# Shaping a nanobody against Arabidopsis THO6

The target is THO complex subunit 6 (THO6) from Arabidopsis thaliana. The site considered here consists mostly of loops, with a few strand residues, and includes a stretch rich in proline and glycine alongside acidic and aromatic side chains.

Target sequence: MYGDATNWNEDEYRESILKEREIETRTVFRTAWAPPARISNPDAFVVASSDGTLAFHSLNSLVSQSASFGYSKGQDVMVAEPERVVRAHEGPAYDVKFYGEDEDALLLSCGDDGRVRGWKWREFAESDVSLHLKENHLKPLLELINPQHKGPWGALSPMPEINAMSVDPQSGSVFTAAGDSCAYCWDVESGKIKMTFKGHSDYLHTVVSRSSASQILTGSEDGTARIWDCKTGKCVKVIGSQDKKSRLRVSSMALDGSESWLVCGQGKNLALWNLPASECVQTIPIPAHVQDVMFDEKQILTVGAEPLLRRFDLNGALLSQIHCAPCSVFSISLHPAGVVAVGGYGGIVDVISQFGSHLCTFRSSSL

The binder is a nanobody (VHH) of 119 residues, with three recognition loops, CDR1 to CDR3.

Starting sequence: DVQLVESGGGLVQAGGSLRLSCAASGFTFSSYAMYWGRQAPGKGREWVSGISYSGSSTAYASSVKGRFTISRDNAKNTLYLQMNNLKPEDTALYYCAKWLSGTYPFDYWGQGTQVTVSS

The two are predicted to dock like this:
């Protein structure tokens, strides 16, 4: 048997090695804290991963697992058992959001398969039978499906991916940023598209709702961000340049609580805009490509293609810099209590207190 | 700046197999859906297959479904088409194409690689 190369397929061996590496190199693309509710776990959060799963974790359970995990030599990161896991998508799951508040919220996810799927958060979070069975048979209550496009010569696109979602709490609308260069507003109850936002010349990375003005903002690979009127679907402002030399993708965006300040992650820069003044106030250089941004009051949190969570004020001064366990970080999630979850490469999630100390670091066990 | 270079074509007997490759450069390959098309002698271009940027979703023309398999290796910036059970009517110039979002599908394609299936 040894040395019989005639029965050994080089392509099968190479594919076997690639599959092992894919499993070992899972990525967390998004974390989201569940809405606070008196009936459900108030410290609950959900992890969306490149294998298409959503995993529910409890911070209390993670701390308990960490204490009983002990000092296991040879392991860099604790592998945590989720409270629940479902296979939400074929291909990566890119974003999660909560639609609604309290115990009646829907957990929404979107992914590479061009779908938004939704579950009742209560049913997702509170069933204990599935934990010892590891069932992923909880069926989604909701499914939104991106349109496929016809091209020349009888071409039919693959289903365009959905890279990001935004929920407008005032209108109850769900907005998606898609790989077909469009954003969509969905009627959640009918599953139909209410509005199409067309004008970008390349796929969308991000979408943010601006409730106070009945607007959404989109960020694109085409190097621009756009502001859209939700009632007419028309673009009312273009931010940035489509110039080839200065064309830098807008990878992430966030609004502050007043919806007057916009931060854009664009290449290795943060661009800070005051929207009432229609003015870029500050550009903050970042050593690595920006992958997520958010506001904490009037401060800017950012992560990127490096193992760091950075915090800036509106003047661009660096306020803090915390080392993160993932070597590349794709998601920031801020709990109202100031606790931050970050997620990234290796399937690793790092939970950081409001004072910058690490509460736990773990790799979510999915299938 | 975008370049797509096809290879792997050739002469094969009916029932045979070929694997086509498309080397991509000048753009972020892993961010775009990719397509194979073909043009038979004296006929217009036709779409053969498409694949999403992650590879999780594929689509095939009815004439090749079950016989052809599209795949991609985003680490190597390469698109593949495995063609099995080839028929004389599969004789064509095969080319790969990049999907531009919005209104410009197939905005970039290579010069193609010839596949000839003898009876």
């Amino acid at each position: 048997m040894y040395g019989d190369a005639t029965n050994w397929n080089e392509d099968e061996y190479r594919e076997s090695i690639l599959k092992e590496r894919e499993i070992e190199t899972r990525t967390v693309f998004r974390t989201a804290w569940a809405p606070p509710a008196r009936i459900s776990n108030p410290d609950a959060f959900v992890v969306a991963s490149s294998d298409g799963t959503l995993a529910f974790h409890s911070l209390n359970s993670l701390v308990s697992q960490s204490a009983s995990f002990g000092y296991s030599k040879g392991q860099d990161v604790m592998v945590a058992e989720p409270e629940r896991v479902v296979r939400a998508h074929e291909g990566p799951a890119y974003d999660v959001k909560f639609y609604g508040e309290d115990e009646d919220a829907l957990l929404l996810s979107c992914g590479d398969d061009g779908r938004v799927r939704g579950w009742k958060w209560r049913e997702f979070a509170e069933s204990d039978v599935s934990l010892h069975l590891k069932e992923n048979h909880l069926k989604p209550l909701l499914e939104l499906i991106n349109p496929q496009h016809k091209g020349p010569w009888g071409a039919l696109s693959p289903m365009p991916e959905i890279n990001a979602m935004s929920v407008d709490p005032q209108s109850g609308s769900v907005f998606t940023a898609a790989g077909d260069s469009c954003a969509y507003c969905w009627d959640v109850e009918s599953g139909k598209i209410k509005m199409t936002f067309k004008g970008h010349s390349d796929y969308l990375h991000t979408v943010v709702s601006r409730s106070s003005a009945s607007q959404i903002l989109t960020g694109s690979e085409d190097g621009t961000a756009r502001i859209w009127d939700c009632k007419t679907g028309k673009c009312v402002k273009v931010i940035g340049s489509q110039d080839k030399k200065s064309r830098l993708r807008v990878s992430s965006m966030a609004l502050d609580g007043s919806e007057s300040w916009l931060v854009c992650g664009q290449g290795k820069n943060l661009a800070l805009w005051n929207l009432p003044a229609s003015e870029c106030v500050q550009t903050i250089p970042i050593p690595a490509h920006v992958q997520d941004v958010m506001f904490d009051e009037k401060q800017i949190l950012t992560v990127g293609a490096e193992p760091l969570l950075r915090r800036f004020d509106l003047n661009g001064a660096l306020l803090s810099q915390i080392h993160c366990a993932p070597c590349s970080v794709f998601s920031i999630s801020l709990h109202p209590a100031g606790v931050v979850a970050v997620g990234g490469y290796g399937g690793i999630v790092d939970v950081i207190s409001q004072f910058g100390s690490h509460l736990c670091t773990f790799r979510s066990s999915s299938l | 700046d975008v370049q797509l270079v096809e290879s792997g074509g050739g002469l094969v007997q009916a029932g045979g197999s070929l694997r086509l490759s498309c080397a991509a450069s000048g753009f972020t390959f892993s961010s775009y859906a990719m397509y194979w098309g073909r043009q038979a002698p004296g006929k217009g271009r036709e779409w053969v297959s498409g694949i999403s940027y992650s590879g999780s979703s594929t689509a095939y023309a009815s004439s090749v479904k079950g016989r052809f398999t599209i795949s991609r290796d985003n680490a190597k910036n390469t698109l593949y088409l495995q063609m099995n059970n080839l028929k004389p009517e599969d004789t064509a110039l095969y080319y790969c194409a990049k999907w531009l979002s919005g209104t410009y599908p197939f905005d970039y394609w290579g010069q193609g690689t010839q596949v000839t299936v003898s009876s």

Numbering runs sequentially along each chain and follows no antibody scheme. Every structure and outcome here is a computed prediction, and none comes from experiment. Each step modifies the running best, initially the starting design, which has no reliable placement on THO6.

## Step 1: Arginine at 56 and 98

The binder receives arginine in place of both Ser56 in CDR2 and Lys98 in CDR3, neither of which has assignable contacts. The variant is predicted to bind as poorly as the running best, which stays. Its placement remains uncertain, so contacts offer no explanation.

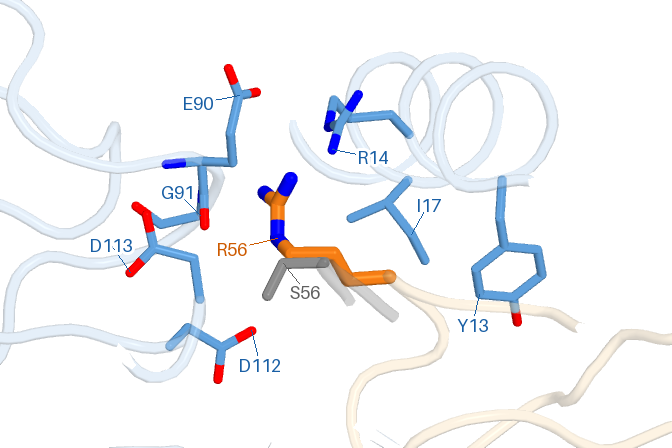
Arginine (orange) in place of binder Ser56 (gray), with target residues in blue, including Glu90, Asp112 and Asp113. In every panel, a dashed line is a polar contact in that particular model; only those that persist from model to model count as bonds in the text.

## Step 2: Isoleucine at 31, arginine at 101

Isoleucine goes in place of binder Ser31 in CDR1 and arginine in place of Ser101 in CDR3, again with no known partners. Binding is expected to stay level with the running best, and neither substitution is kept. The larger side chains leave the binder without a defined orientation.

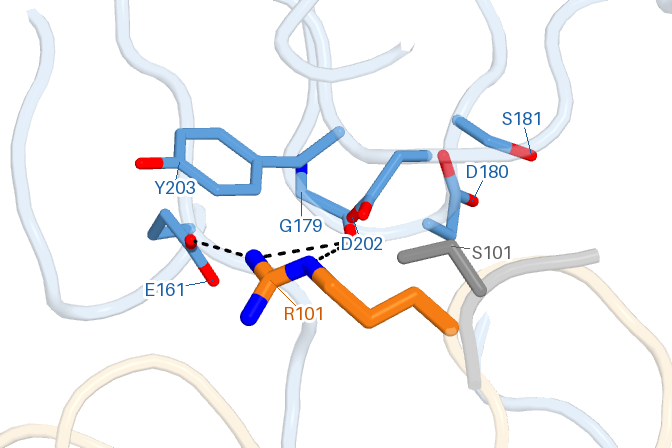
Arginine in place of binder Ser101, with target Glu161, Asp180, Asp202 and Tyr203.

## Step 3: Arginine at 54 and 98

The unplaced starting binder takes arginine in place of Ser54 in CDR2 and Lys98 in CDR3. If these are introduced, predicted binding stays about as poor, and the starting design remains. No dependable interface emerges.

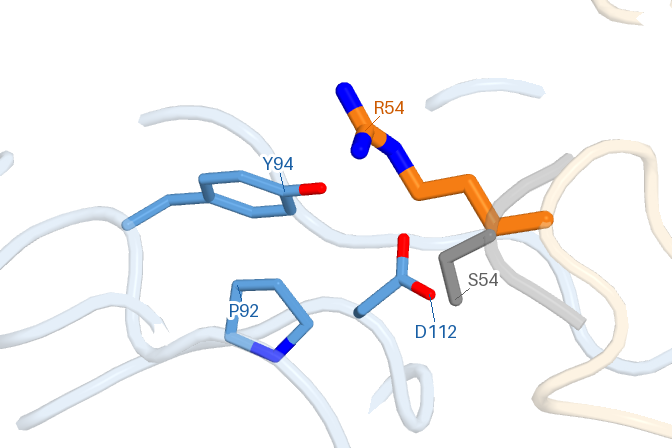
Arginine in place of binder Ser54, with target Pro92, Tyr94 and Asp112.

## Step 4: Arginine at 31 and 98

This step puts arginine in place of binder Ser31 and Lys98, both still without defined partners. The predicted effect on binding is favorable, and the variant becomes the running best.

The binder now settles on the site. Its Arg31 lies against target Tyr203 and hydrogen-bonds to it, a pairing that suits arginine's flat, polar end. Binder Arg98 has no persistent contact and brings no gain in earlier combinations. Arg31 is thus the likelier contributor, although it is not tested alone.

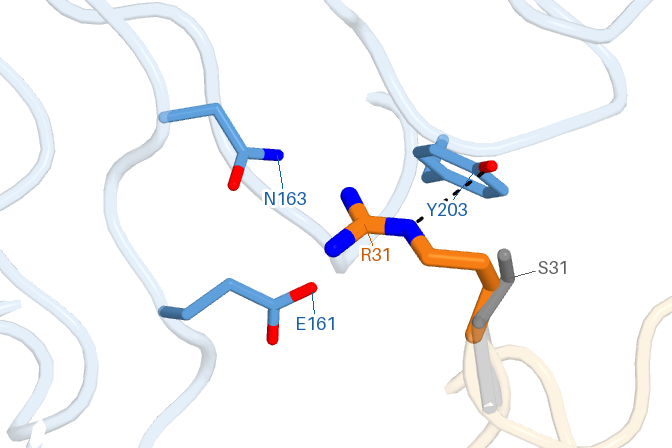
Arginine in place of binder Ser31, with target Glu161, Asn163 and Tyr203.

## Step 5: Serine at 31, tyrosine at 59

Serine goes in place of binder Arg31, the partner of target Tyr203, and tyrosine in place of Ala59, a CDR2 residue with no lasting contact. Predicted affinity comes out behind the running best, and the pair is dropped. The binder loses its defined placement, plausibly because this interface depends on the arginine's hold on Tyr203.

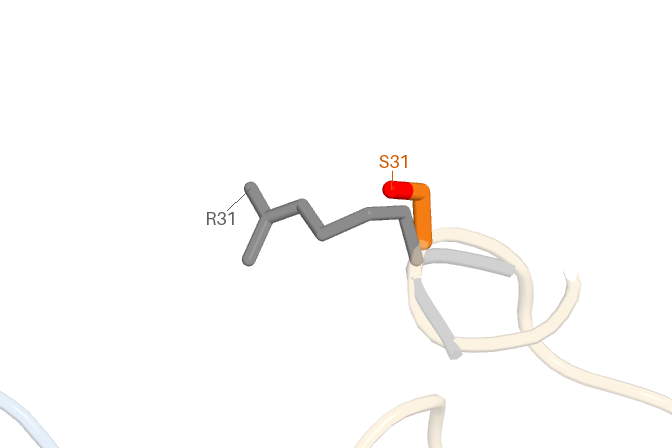
Serine in place of binder Arg31, with the old binder laid onto the new pose and no target residue close enough to draw.

## Step 6: Tyrosine at 59, glutamate at 104

Tyrosine in place of the unengaged binder Ala59 now accompanies glutamate in place of Tyr104, which rests on target Pro152 from CDR3. The variant is expected to bind on par with the running best, which is retained. Its orientation becomes uncertain, and the contacts do not explain the even result.

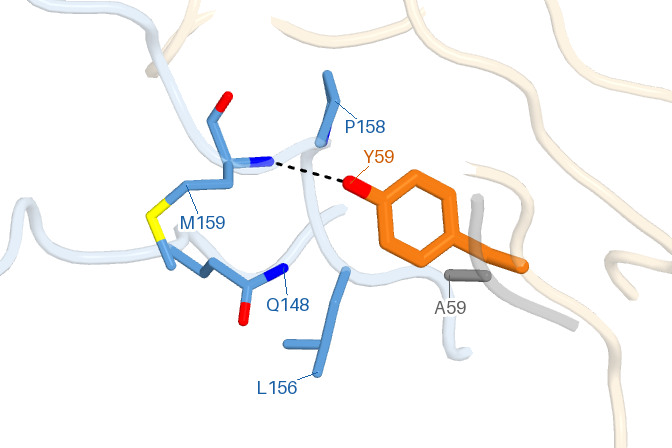
Tyrosine in place of binder Ala59, with target Gln148, Leu156, Pro158 and Met159.

## Step 7: Lysine at 35, valine at 51, histidine at 99, leucine at 104

The binder takes lysine in place of Tyr35, valine in place of Ile51, histidine in place of Trp99 and leucine in place of Tyr104. Tyr35 rests on target Pro158, which Ile51 grazes. Trp99 covers target His149 to Gly151 and Ala155 to Ser157, while Tyr104 meets target Pro152.

Binding is expected to decrease, and the set is discarded. No reliable placement survives. Losing large aromatic faces probably weakens packing against this target loop, though no single substitution can be blamed.

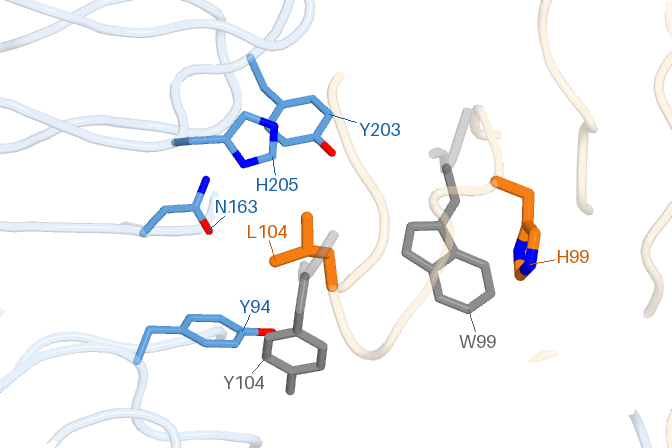
Histidine in place of binder Trp99 and leucine in place of Tyr104, with the old binder laid onto the new pose beside target Tyr94, Asn163, Tyr203 and His205.

## Step 8: Arginine at 57, tyrosine at 59, aspartate at 103

Arginine goes in place of binder Ser57, tyrosine in place of Ala59 and aspartate in place of Thr103. Ser57 brushes target Pro158, Thr103 brushes target Ser181, and Ala59 has no regular partner. With these introduced, binding is predicted to weaken slightly, so the running best stands. The variant's position is too uncertain to suggest a cause.

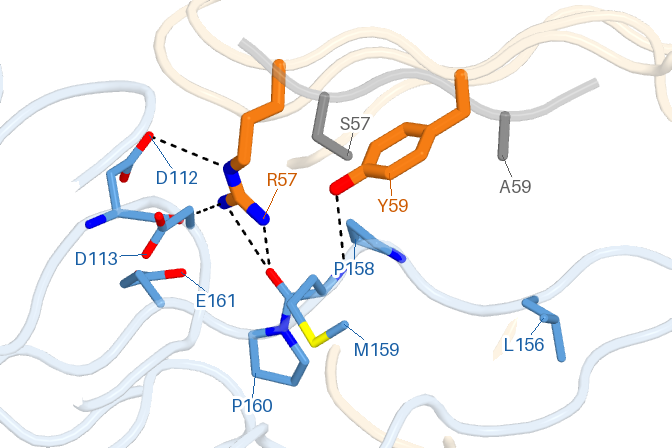
Arginine in place of binder Ser57 and tyrosine in place of Ala59, with target Asp112, Asp113, Pro158 and Met159.

## Step 9: Serine at 31, histidine at 104

The binder receives serine in place of Arg31 and histidine in place of Tyr104, which contact target Tyr203 and Pro152 respectively. The call on predicted binding is unfavorable, and neither is kept. As in step 5, the defined placement disappears along with Arg31, although the smaller ring at 104 may also matter.

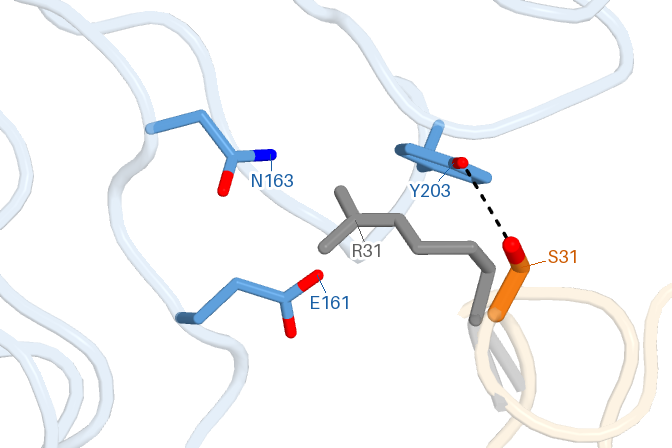
Serine in place of binder Arg31, with target Glu161, Asn163 and Tyr203.

## Step 10: Serine at 31, tryptophan at 33, arginine at 103, glutamate at 105

CDR1 takes serine in place of Arg31 and tryptophan in place of Ala33, while CDR3 takes arginine in place of Thr103 and glutamate in place of Pro105. Arg31 holds target Tyr203, Ala33 has no stable contact, and Thr103 and Pro105 skim target Ser181 and Pro152 respectively. Predicted affinity comes out ahead, and all four substitutions are carried forward.

The binder shifts, and its Trp33 lies across target Ser157, Pro158, Pro160 and Asp180. The other new residues make little or no contact. Binder Tyr53 now reaches target Tyr203 and the Gly179 backbone, while binder Tyr32 releases Asp202 and Tyr203. Proline rings pack well against an indole, so Trp33 plausibly supplies an anchor that makes Arg31 dispensable.

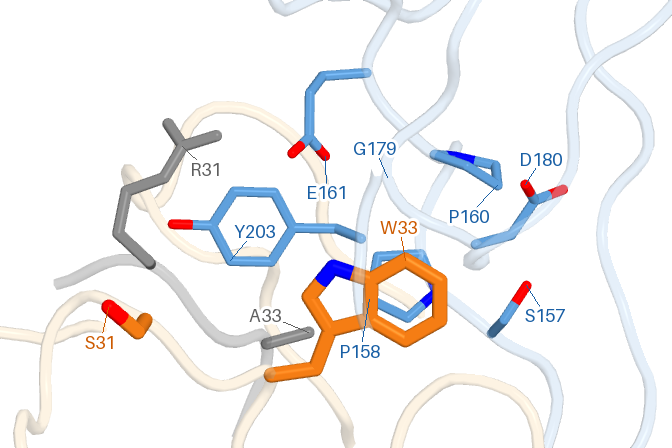
Tryptophan in place of binder Ala33 and serine in place of Arg31, with target Ser157, Pro158, Pro160, Asp180 and Tyr203.

## Step 11: Arginine at 31, alanine at 33

Arginine goes in place of binder Ser31, which grazes target Tyr203, and alanine in place of Trp33, which covers the patch around target Pro158 and Pro160. The variant is predicted to bind far more weakly than the running best and is dropped.

It has no dependable orientation. Since arginine at 31 is accommodated in step 4, the likelier cause is the missing indole, whose surface a methyl group cannot replace.

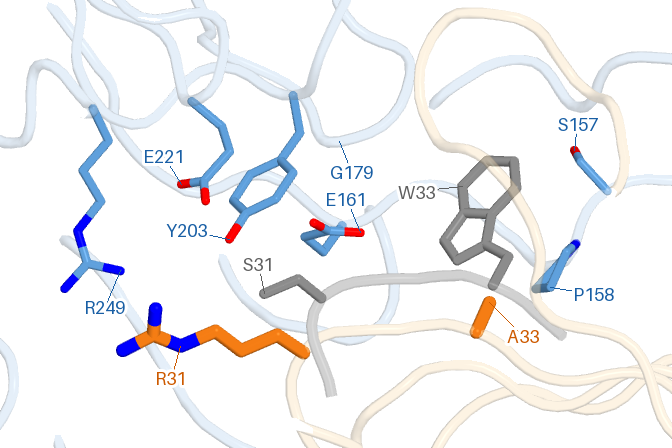
Alanine in place of binder Trp33 and arginine in place of Ser31, with target Ser157, Pro158, Glu161 and Tyr203.

## Step 12: Lysine at 52, arginine at 57, serine at 100

The binder takes lysine in place of Ser52, arginine in place of Ser57 and serine in place of Leu100. Ser52 rests on target Pro158, Ser57 lies against target Met159 and hydrogen-bonds to its backbone, and Leu100 has no steady partner. Binding is expected to decrease, leaving the running best unchanged.

Lys52 and Arg57 form salt bridges with target Asp112 and Glu90 respectively, but Arg57 also approaches the like charge of target Arg115. The binder shifts, and its Trp33 loses target Ser157, Pro160 and Asp180. Repulsion and lost packing may outweigh the new ion pairs.

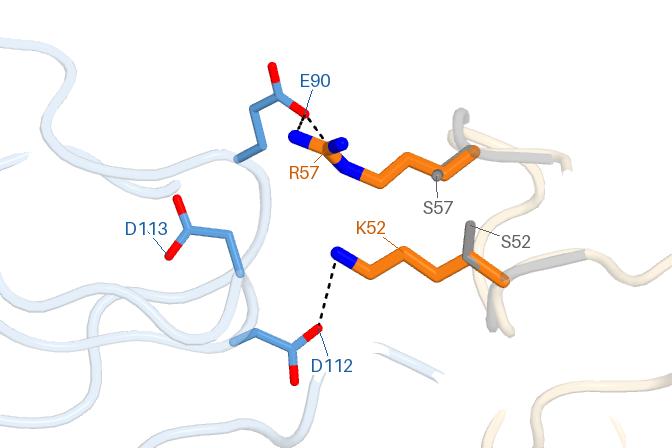
Arginine in place of binder Ser57 and lysine in place of Ser52, with the old binder laid onto the new pose beside target Glu90, Asp112 and Asp113.

## Step 13: Histidine at 57, tyrosine at 59, arginine at 101, aspartate at 103

CDR2 receives histidine in place of Ser57 and tyrosine in place of Ala59, which touch target Met159 and Leu156 respectively. CDR3 receives arginine in place of Ser101, which hydrogen-bonds to target Ser181 and the Gly179 backbone, and aspartate in place of the unengaged Arg103. With these introduced, binding is predicted to improve, and all four enter the running best.

His57 lies against target Glu90, Asp112 and Asp113, hydrogen-bonding to Asp112 and the Glu90 backbone. Tyr59 covers target Pro158 and takes over the bond to the Met159 backbone. Arg101 keeps the Gly179 bond, forms a salt bridge with target Glu161 and rests on Tyr203. Asp103 finds no partner. The gain may come from reaching acidic residues while preserving backbone bonds, but credit cannot be divided.

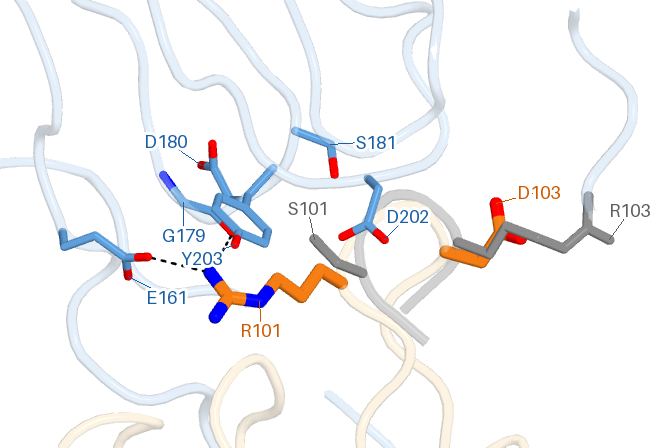
Arginine in place of binder Ser101 and aspartate in place of Arg103, with target Glu161, Gly179, Ser181 and Tyr203.

## Step 14: Glutamate at 26, arginine at 31

CDR1 takes glutamate in place of Gly26, which has no lasting contact, and arginine in place of Ser31, which skims target Tyr203. The predicted effect on binding is neutral, and neither is kept.

Glu26 remains unengaged. Arg31 regains its hydrogen bond and packing with Tyr203 but sits near target Arg249, where repulsion may cancel the benefit.

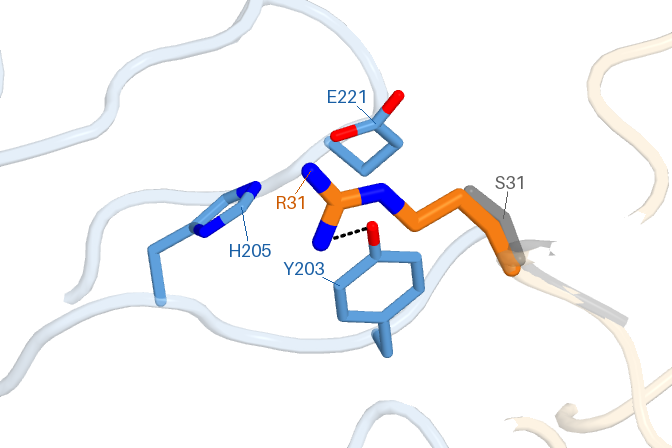
Arginine in place of binder Ser31, with target Tyr203, His205 and Glu221.

## Step 15: Glutamine at 35, arginine at 53

Glutamine goes in place of binder Tyr35, which contacts target Ala155 and Pro158 and hydrogen-bonds to the Leu156 backbone. Arginine goes in place of binder Tyr53, which hydrogen-bonds to target Tyr94 and Asp112 and rests on Glu161. Predicted affinity comes out ahead, and both are carried forward.

Arg53 forms salt bridges with target Asp112 and Glu161 and hydrogen-bonds to Tyr94 and Asn163. Gln35 only brushes target Trp153, and binder Ser56 takes over from His57 in bonding to Asp112. A cation between the carboxylates is a plausible source of the gain, though Gln35 may contribute.

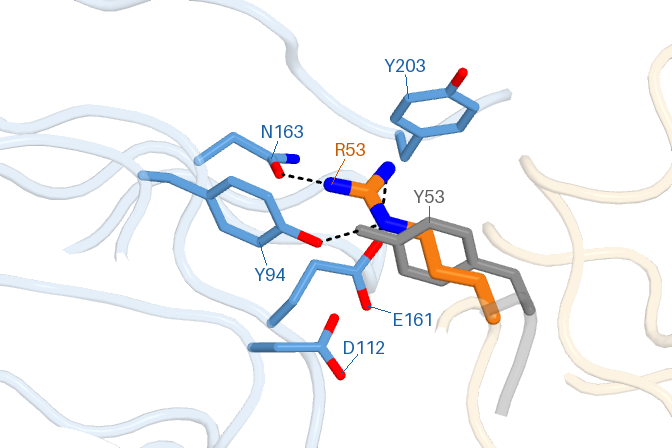
Arginine in place of binder Tyr53, with target Tyr94, Asp112, Glu161 and Asn163.

## Step 16: Tyrosine at 35, arginine at 54

The binder takes tyrosine in place of Gln35, which grazes target Trp153, and arginine in place of Ser54, which meets target Pro92 and hydrogen-bonds to Asp112. The variant is predicted to show weaker binding than the running best and is set aside.

Tyr35 recovers its earlier contacts, and Arg54 pairs with target Asp112 and hydrogen-bonds to Tyr94. However, binder Ser31 loses its hold on target Tyr203, and binder Trp33 loses a hydrogen bond to Glu161. The larger side chains may disturb the neighboring fit.

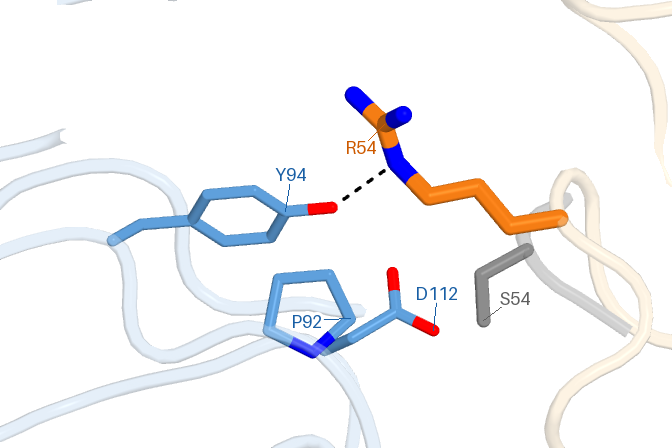
Arginine in place of binder Ser54, with target Pro92, Tyr94 and Asp112.

## Step 17: Lysine at 52, arginine at 57

CDR2 takes lysine in place of Ser52, which lightly touches target Asp112 and Pro158, and arginine in place of His57, which rests on target Glu90 and Asp113. Binding is expected to decrease sharply, and the pair is discarded.

Lys52 forms salt bridges with target Asp112 and Glu161, the partners of binder Arg53. Arg57 again pairs with target Glu90 close to Arg115, and the Ser31 and Trp33 contacts lost in step 16 disappear here too. Crowded positive charge is a likely cause, though these substitutions are not tested singly.

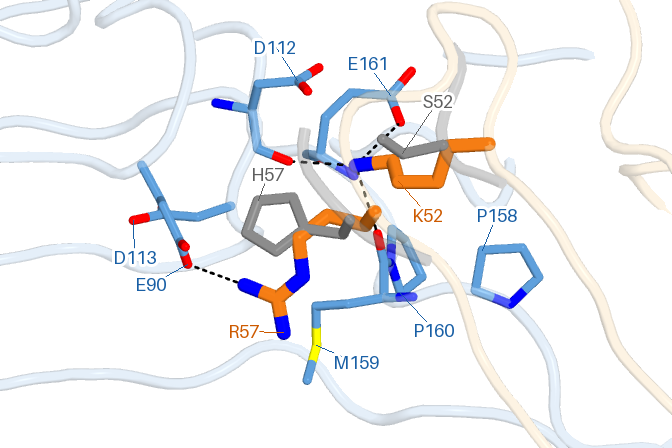
Lysine in place of binder Ser52 and arginine in place of His57, with target Glu90, Asp112, Asp113 and Glu161.

## The resulting design

The best design overall is that of step 15. It is predicted to bind far better than the start, with moderate confidence in its interface.

Final sequence: DVQLVESGGGLVQAGGSLRLSCAASGFTFSSYWMQWGRQAPGKGREWVSGISRSGSHTYYASSVKGRFTISRDNAKNTLYLQMNNLKPEDTALYYCARWLRGDYEFDYWGQGTQVTVSS

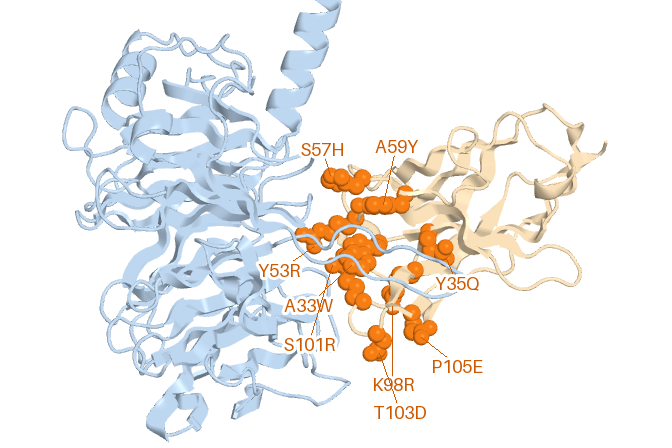
The final complex, with the target pale blue, the binder pale orange and side chains that differ from the start as orange spheres.

## What THO6 wants from a binder

The predictions favor broad aromatic cover over the target loop from His149 to Pro160. Binder Trp33, Tyr59 and Trp99 surround target Pro158, binder Tyr104 meets target His149, and binder Phe106 joins framework Arg45 and Trp47 against target Trp153.

They also favor precisely placed positive charge: arginine at binder position 53 between target Asp112 and Glu161, and at 101 beside Glu161 and Tyr203. Around these, the favored binder keeps small, polar serines at 31, 52, 54 and 56, glutamine at 35 and histidine at 57.

They disfavor combinations that shrink the binder's tryptophans at 33 or 99, pair lysine at 52 with arginine at 57, or pair tyrosine at 35 with arginine at 54. Extra salt bridges appear not to help predicted binding when they crowd like charges or displace existing contacts.